Interviewer: The target is a CRM domain-containing protein from Pseudomonadota: MLNLSVSQRLELKGRAHALKPVVIIGNAGLTPAVLDEIERSLKSHDLLKIRVMNDDRELRESMLQEICEVLKAGPVQHIGKMLVVYRPLQTPIAKTPKRPKGKQLTKKQLASRN

The starting nanobody, numbered sequentially, is: EVQLLESGGGEVQPGGSLRLSCAASGFTISNKYMSWYRQAPGKQREWVSTIKPRDRTEYAESVKGRFTISRDNAKNTLYLQMSSLRAEDTAVYYCAKTALGDPDFGEDAVIYWGQGTLVTVKP

Predicted starting complex, target first:
């Protein structure tokens, strides 16, 4: 799992306030299919809000820990039925720009052309 | 890299006992759903038992009262104590990490499988 400093977590909590949940963990639990969906979302977004339908707070905390262990993400927050996780985007080019397309294109570079 | 390594299988007489172990690496087993499954010759793999957070346990009806699942979090090891063994318990036993919150313990909820250990109950 990714370790976050206190200052990193505070900054990420501030960013998380405006997020809407993009993944829902339903009654079937934290299945491989749900883990795959979270992984896909983390490839596009470094900070992710997840809604959990289950009412058991300890189980939701266990889910937060497992998501972060399996997907190498950092736990940011657990408030109510919402989990927030962070993983830096894996392609540095996604954060910097802007190489023109003369060379081609890695998978992610394609999505970020100016 | 996650590994689940079962041990403790072997031959035993009817009515006998065995204890299976599963050493986990690459994750911690505390507060997870950890399970045992088994596959008898010519049959589909079936769920045997699951241990949940707070060490709550569930068992397949066919093994209730004879098998006990437990774990030692300090050793990161899952156990299955099998007693009153019968010929129908002959199978390859698999350790598994299963999805948190899964209600029915189907194989589609398994996240990691062990390699299996053979248990043979001889007549």
């Amino acid at each position: 799992m990714l370790n976050l400093s206190v200052s990193q977590r505070l900054e990420l909590k501030g960013r998380a306030h405006a997020l809407k949940p993009v993944v829902i963990i339903g009654n079937a639990g934290l299945t491989p299919a749900v883990l795959d969906e979270i992984e896909r979302s983390l490839k596009s977004h470094d900070l992710l809000k997840i809604r959990v339908m289950n009412d058991d707070r300890e189980l939701r905390e266990s889910m937060l820990q497992e998501i972060c262990e399996v997907l190498k993400a950092g736990p940011v927050q657990h408030i109510g039925k919402m989990l927030v996780v962070y993983r830096p985007l894996q392609t540095p080019i996604a954060k910097t720009p802007k190489r023109p397309k003369g060379k081609q294109l890695t998978k992610k570079q394609l999505a970020s052309r100016n | 890299e996650v590994q689940l390594l079962e041990s403790g299988g072997g031959e035993v007489q009817p009515g006998g006992s065995l204890r299976l172990s599963c050493a986990a690496s690459g994750f911690t087993i505390s507060n997870k759903y950890m399970s045992w499954y088994r596959q008898a010759p010519g049959k589909q793999r079936e769920w045997v038992s699951t241990i949940k957070p707070r060490d709550r346990t569930e068992y397949a009806e066919s093994v209730k009262g004879r098998f006990t699942i437990s774990r030692d979090n300090a050793k990161n090891t899952l156990y299955l104590q099998m007693s009153s063994l019968r010929a129908e318990d002959t199978a390859v036993y698999y350790c598994a990490k299963t999805a948190l919150g899964d209600p029915d313990f189907g194989e589609d909820a398994v996240i990691y499988w062990g390699q299996g250990t053979l248990v043979t109950v001889k007549p």

Designer: Every structure and binding outcome here is computed, not measured.

Interviewer: Could D to W at position 102 with I to K at position 111, both in the binder's CDR3, weaken the interaction?

Designer: Yes, they are predicted to weaken it. Binder I111 rests against target P32 and L35, while D102 only grazes target A28 and G29. The variant has no reliable pose. A charge beside that nonpolar patch may be costly, but neither mutation can be blamed alone. The start remains the running best.

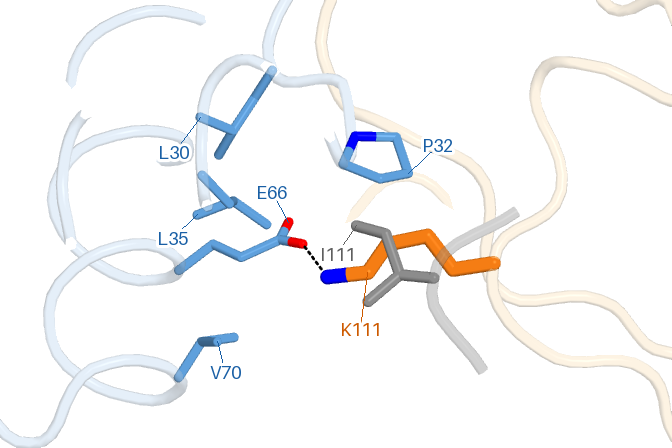
I to K at position 111 near target P32 and L35, with the old side chain gray, the new one orange and target residues blue. These views use one predicted model apiece and draw its polar contacts as dashes; the text counts only contacts that most of the models share.

Interviewer: Does P to L at position 53, in CDR2, push affinity up or down?

Designer: Up sharply, in the prediction. Proline hardly reaches target E58 and S62, whereas leucine packs against E58 and L59 on that helix. Binder Y33 now meets target L59 too, suggesting a small hydrophobic cluster. This becomes the running best.

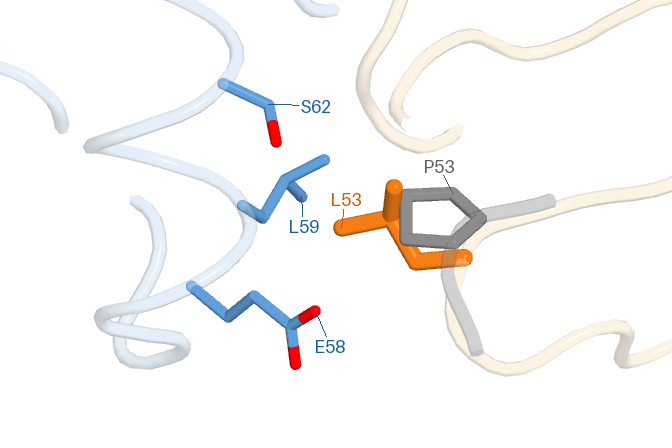
P to L at position 53, with target E58, L59 and S62.

Interviewer: What does R to H at position 54, in CDR2, with V to Y at position 110, in CDR3, do to binding?

Designer: It greatly weakens predicted binding, so neither is kept. Binder R54 forms salt bridges with target D56 and E58, while V110 just brushes target P32. The variant cannot be placed with confidence. Shorter, mostly neutral histidine probably serves those acids poorly, though the tyrosine may contribute.

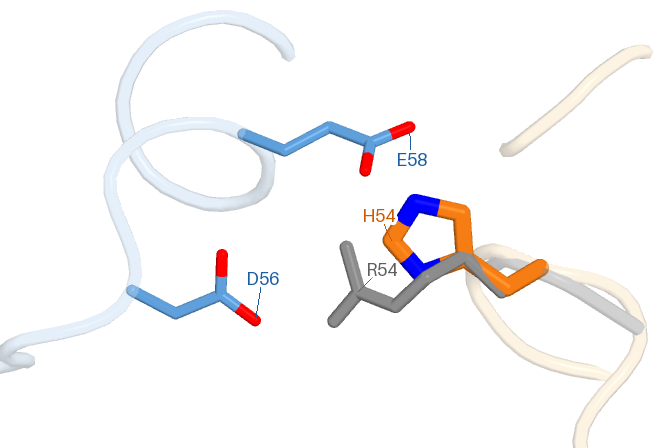
R to H at position 54, laid onto the earlier pose, with target D56 and E58.

Interviewer: Should P to K at position 103, in CDR3, be considered a gain-of-binding variant?

Designer: No, it is predicted to lose binding. Lysine makes fuller contact with target A28 than proline does, and binder D102 gains a hydrogen bond to target N54. These contacts don't explain the loss. Proline stays in the running best.

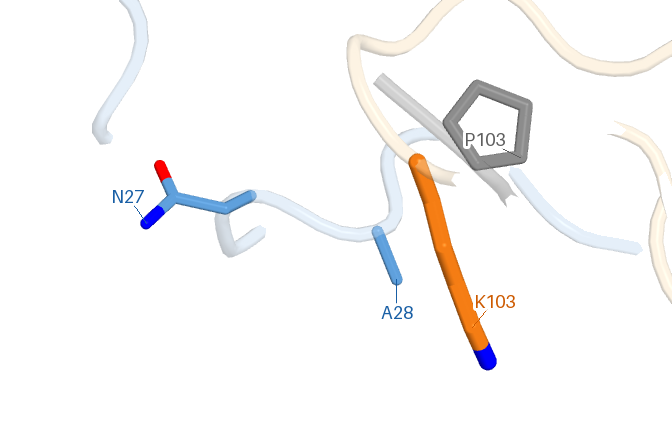
P to K at position 103, with target N27 and A28.

Interviewer: Could Y to L at position 33, in CDR1, weaken the interaction?

Designer: Yes, a large loss is predicted. Tyrosine lies against target L59, and with leucine no dependable pose emerges. The ring may supply reach and surface that leucine lacks, so tyrosine stays.

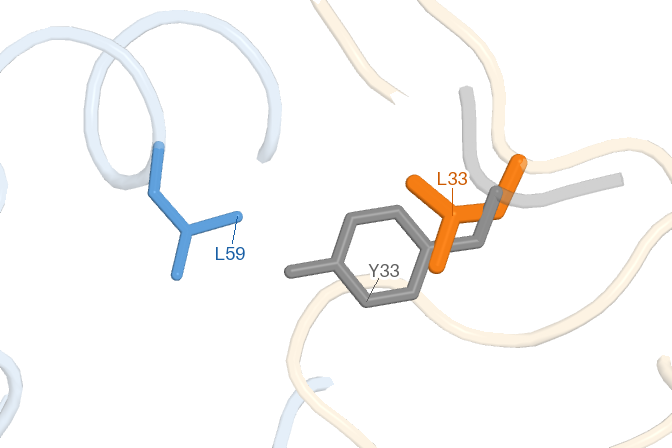
Y to L at position 33, with target L59.

Interviewer: I'd welcome your opinion on whether L to F at position 53 pushes affinity up or down.

Designer: Far down, as modelled. Phenylalanine keeps the contacts with target E58 and L59 and adds S62, but binder Y33 loses target L59. The larger ring may disrupt that cluster, so leucine is retained.

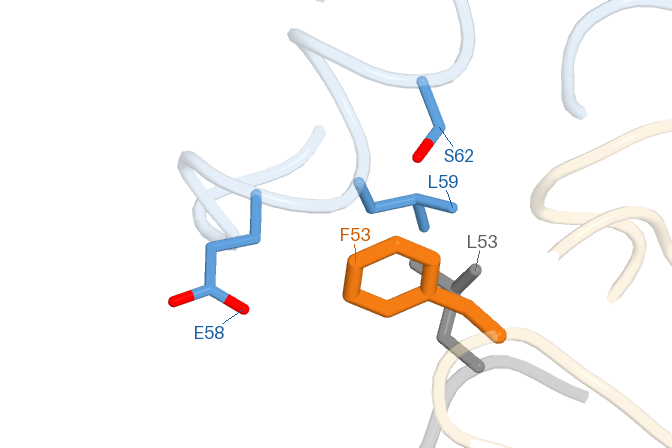
L to F at position 53, with target E58, L59 and S62.

Interviewer: What does D to T at position 102 with P to K at position 103 do to binding?

Designer: It strengthens predicted binding, and both join the running best. The backbone hydrogen bond with target N27 passes from binder D102 to K103, which also packs against that residue. Binder T102 hydrogen-bonds to the backbone of target A28. Since the lysine alone is unfavorable, threonine may let the two loops fit differently, or may bring the benefit itself.

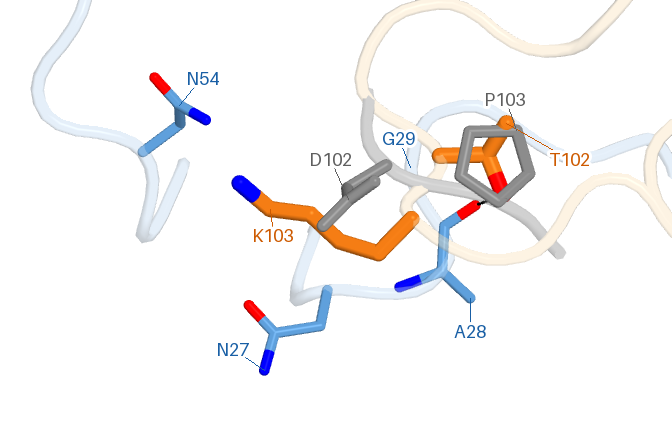
D to T at position 102 and P to K at position 103, with target N27, A28, G29 and N54.

Interviewer: Is D to N at position 104, in CDR3, a gain-of-binding variant?

Designer: No, the predicted effect is neutral. Neither residue touches the target consistently, which may be why removing the charge matters little. Binder K32 loses its salt bridge to target E69 without evident cost. The running best is unchanged.

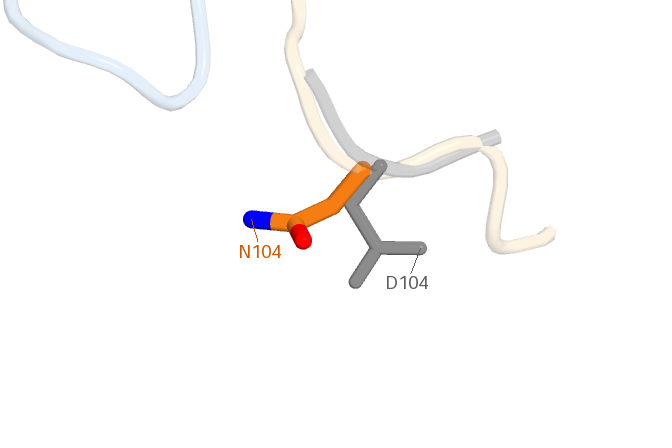
D to N at position 104, with no target residue close enough to draw.

Interviewer: Could I to L at position 111 weaken the interaction?

Designer: Unlikely; it is expected to strengthen it. In the running best, isoleucine contacts only target P32, while leucine reaches L35 as well. Its different branching may suit this nonpolar helix surface. Leucine is carried forward.

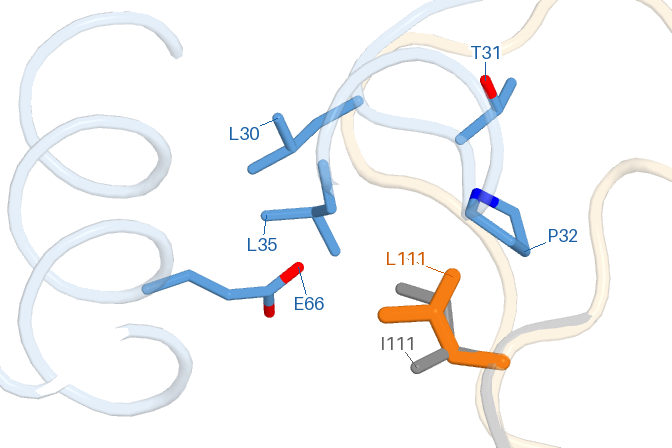
I to L at position 111, with target P32 and L35.

Interviewer: Does K to H at position 97, in CDR3, move affinity up or down?

Designer: Neither direction, the prediction suggests. Lysine's salt bridge with target E66 gives way to a hydrogen bond and packing with the same glutamate. One polar partner apparently substitutes for another, and lysine stays.

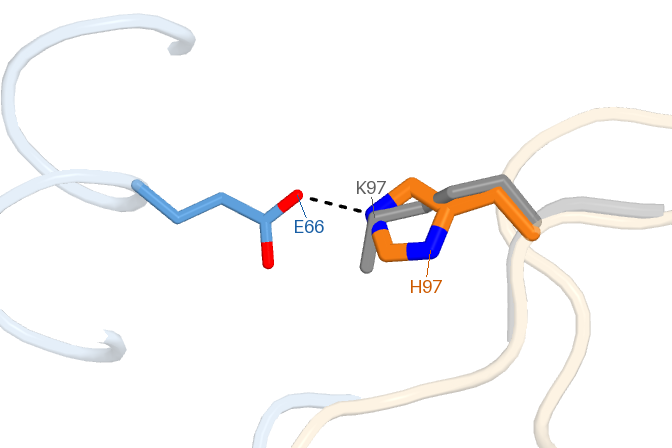
K to H at position 97, with target E66.

Interviewer: What does G to K at position 101, in CDR3, do to binding?

Designer: It weakens modelled binding severely. Glycine sits lightly against target N27, G29, L59 and M63. Lysine contacts target A28, but binder A99, K103 and L111 lose their links to target L30, N27 and L35, respectively. A side chain here probably unseats the loop, so glycine remains.

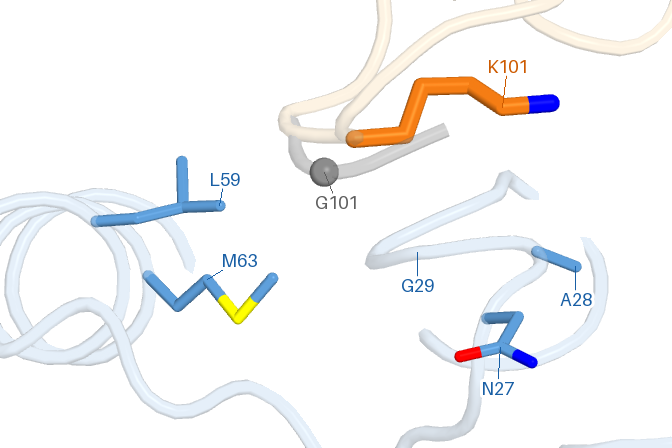
G to K at position 101, with target N27, A28, G29, L59 and M63.

Interviewer: Should L to A at position 111 count as a gain-of-binding variant?

Designer: No, computed binding is about the same. Alanine gives up target L35 and only skims P32, and binder K32 loses its bridge to target E69. Leucine stays, but reaching L35 seems an incomplete explanation for its advantage over isoleucine.

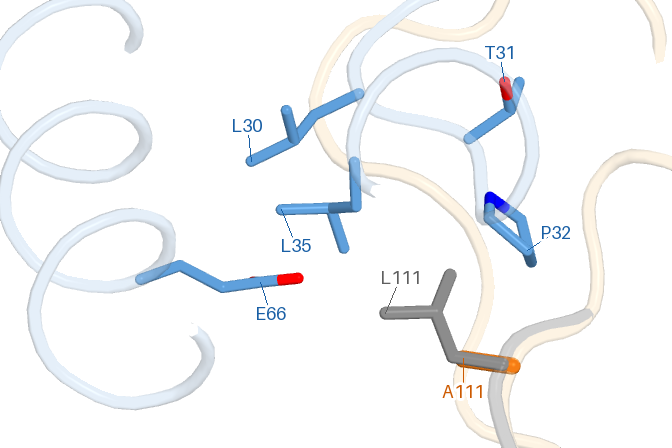
L to A at position 111, with target P32 and L35.

Interviewer: Could A to Y at position 99, in CDR3, weaken the interaction?

Designer: Yes, the predicted loss is large. Tyrosine keeps alanine's contacts with target L30 and T31 and adds P32. However, binder T102 and K103 lose their hydrogen bonds to the target loop, and binder Y33 leaves target L59. The bulk likely displaces these partners, so alanine is kept.

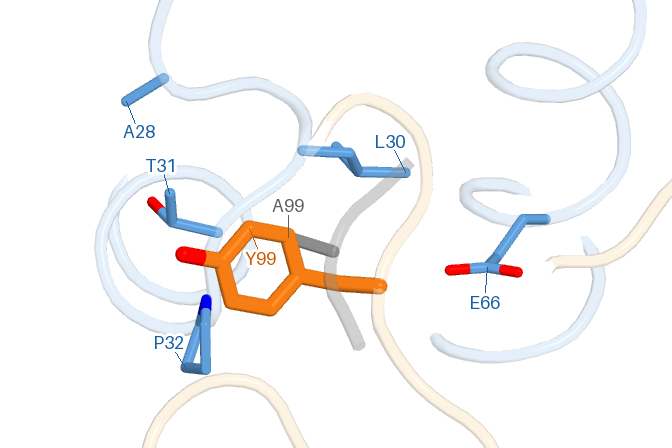
A to Y at position 99, with target L30, T31 and P32.

Interviewer: Which way does affinity go with L to I at position 100 and G to R at position 101, both in CDR3?

Designer: Steeply down, by the prediction. Isoleucine preserves leucine's backbone bond with target L30 and its packing on L59, S62, M63 and E66, adding a backbone bond to E66. Arginine only brushes target A28 through P32. The pose shifts: binder D108 and L111 gain contacts, but binder K32 loses target E66 and E69, and binder R54 stops packing against target E58. Replacing glycine is a plausible cause, though the effects aren't separated. Neither is kept.

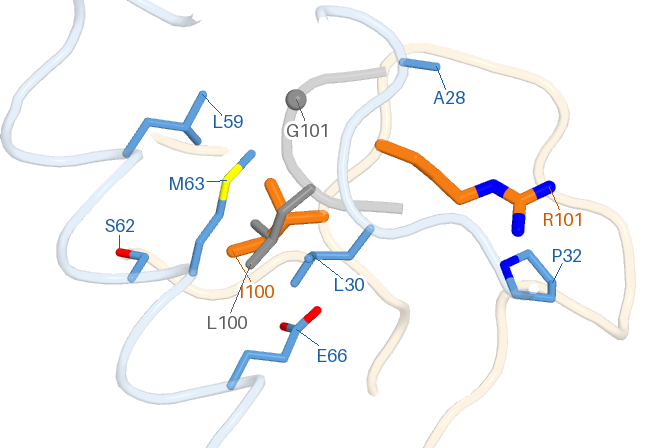
L to I at position 100 and G to R at position 101, with target A28, L30, P32, L59, S62, M63 and E66.

Interviewer: What does Y to I at position 33 do to binding?

Designer: It greatly weakens predicted binding. Tyrosine's contact with target L59 disappears, and isoleucine finds no lasting replacement. As with leucine, hydrophobicity without the ring's reach seems insufficient. Tyrosine stays.

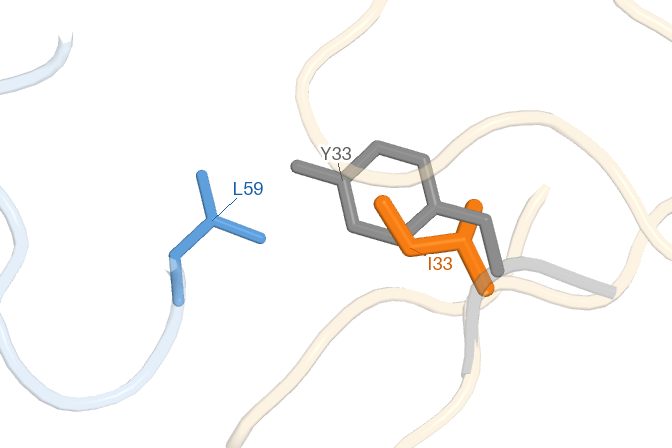
Y to I at position 33, with target L59.

Interviewer: Should G to Q at position 101 be considered a gain-of-binding variant?

Designer: No, it is expected to lose binding. Glutamine packs against target T31 in place of glycine's light contacts, and binder L100 and T102 gain hydrogen bonds. But binder A99 trades target L30 for P32, while binder K32 and Y33 lose their packing on target E66 and L59. Again, a side chain appears to disturb the fit, and glycine is retained.

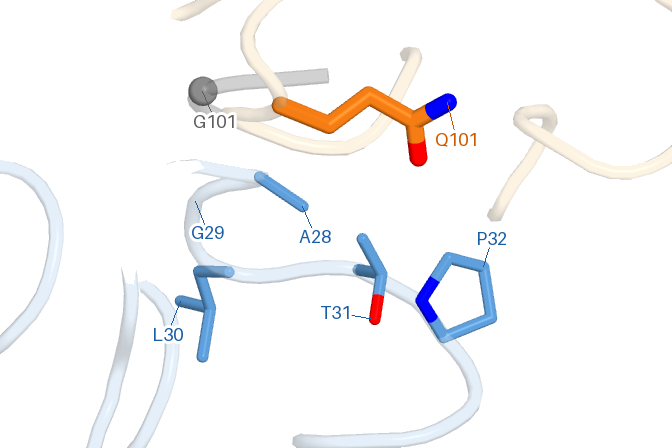
G to Q at position 101, with the old binder laid onto the new pose, beside target A28 through P32.

Interviewer: Which design is best overall?

Designer: The one carrying L53, T102, K103 and L111. It has a confidently modelled interface and is predicted to bind far better than the start: EVQLLESGGGEVQPGGSLRLSCAASGFTISNKYMSWYRQAPGKQREWVSTIKLRDRTEYAESVKGRFTISRDNAKNTLYLQMSSLRAEDTAVYYCAKTALGTKDFGEDAVLYWGQGTLVTVKP

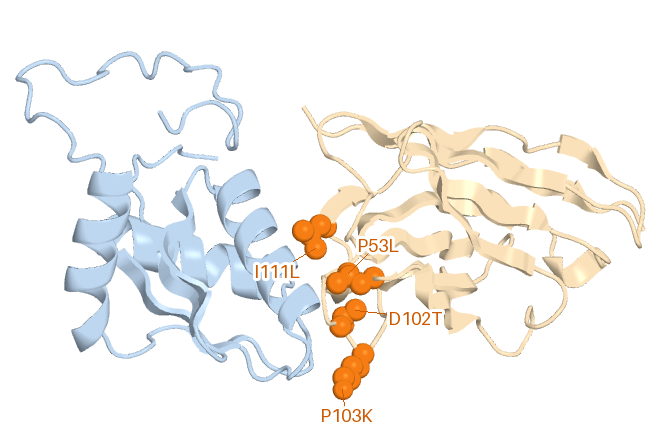
The final complex, with the target pale blue, the binder pale orange and side chains that differ from the start as orange spheres.

Interviewer: What does this target want from a binder?

Designer: The predictions favor hydrophobic packing around target L59, supplied by the binder's aromatic Y33 and its leucines at 53 and 100. Nearby acids take positive or polar partners: binder R54 for target D56 and E58, and lysine or histidine at 97 for target E66. The bridge from binder K32 to target E69 seems dispensable.

Along the target loop from N27 to T31, they favor a small binder A99, glycine at 101, and hydrogen bonds to the target backbone from L100 and the T102 and K103 pair. Binder position 111 suits leucine and tolerates alanine.

They disfavor bulk at binder positions 99 and 101, phenylalanine at 53, and leucine or isoleucine at 33. An added contact is a poor trade when it costs the fit elsewhere.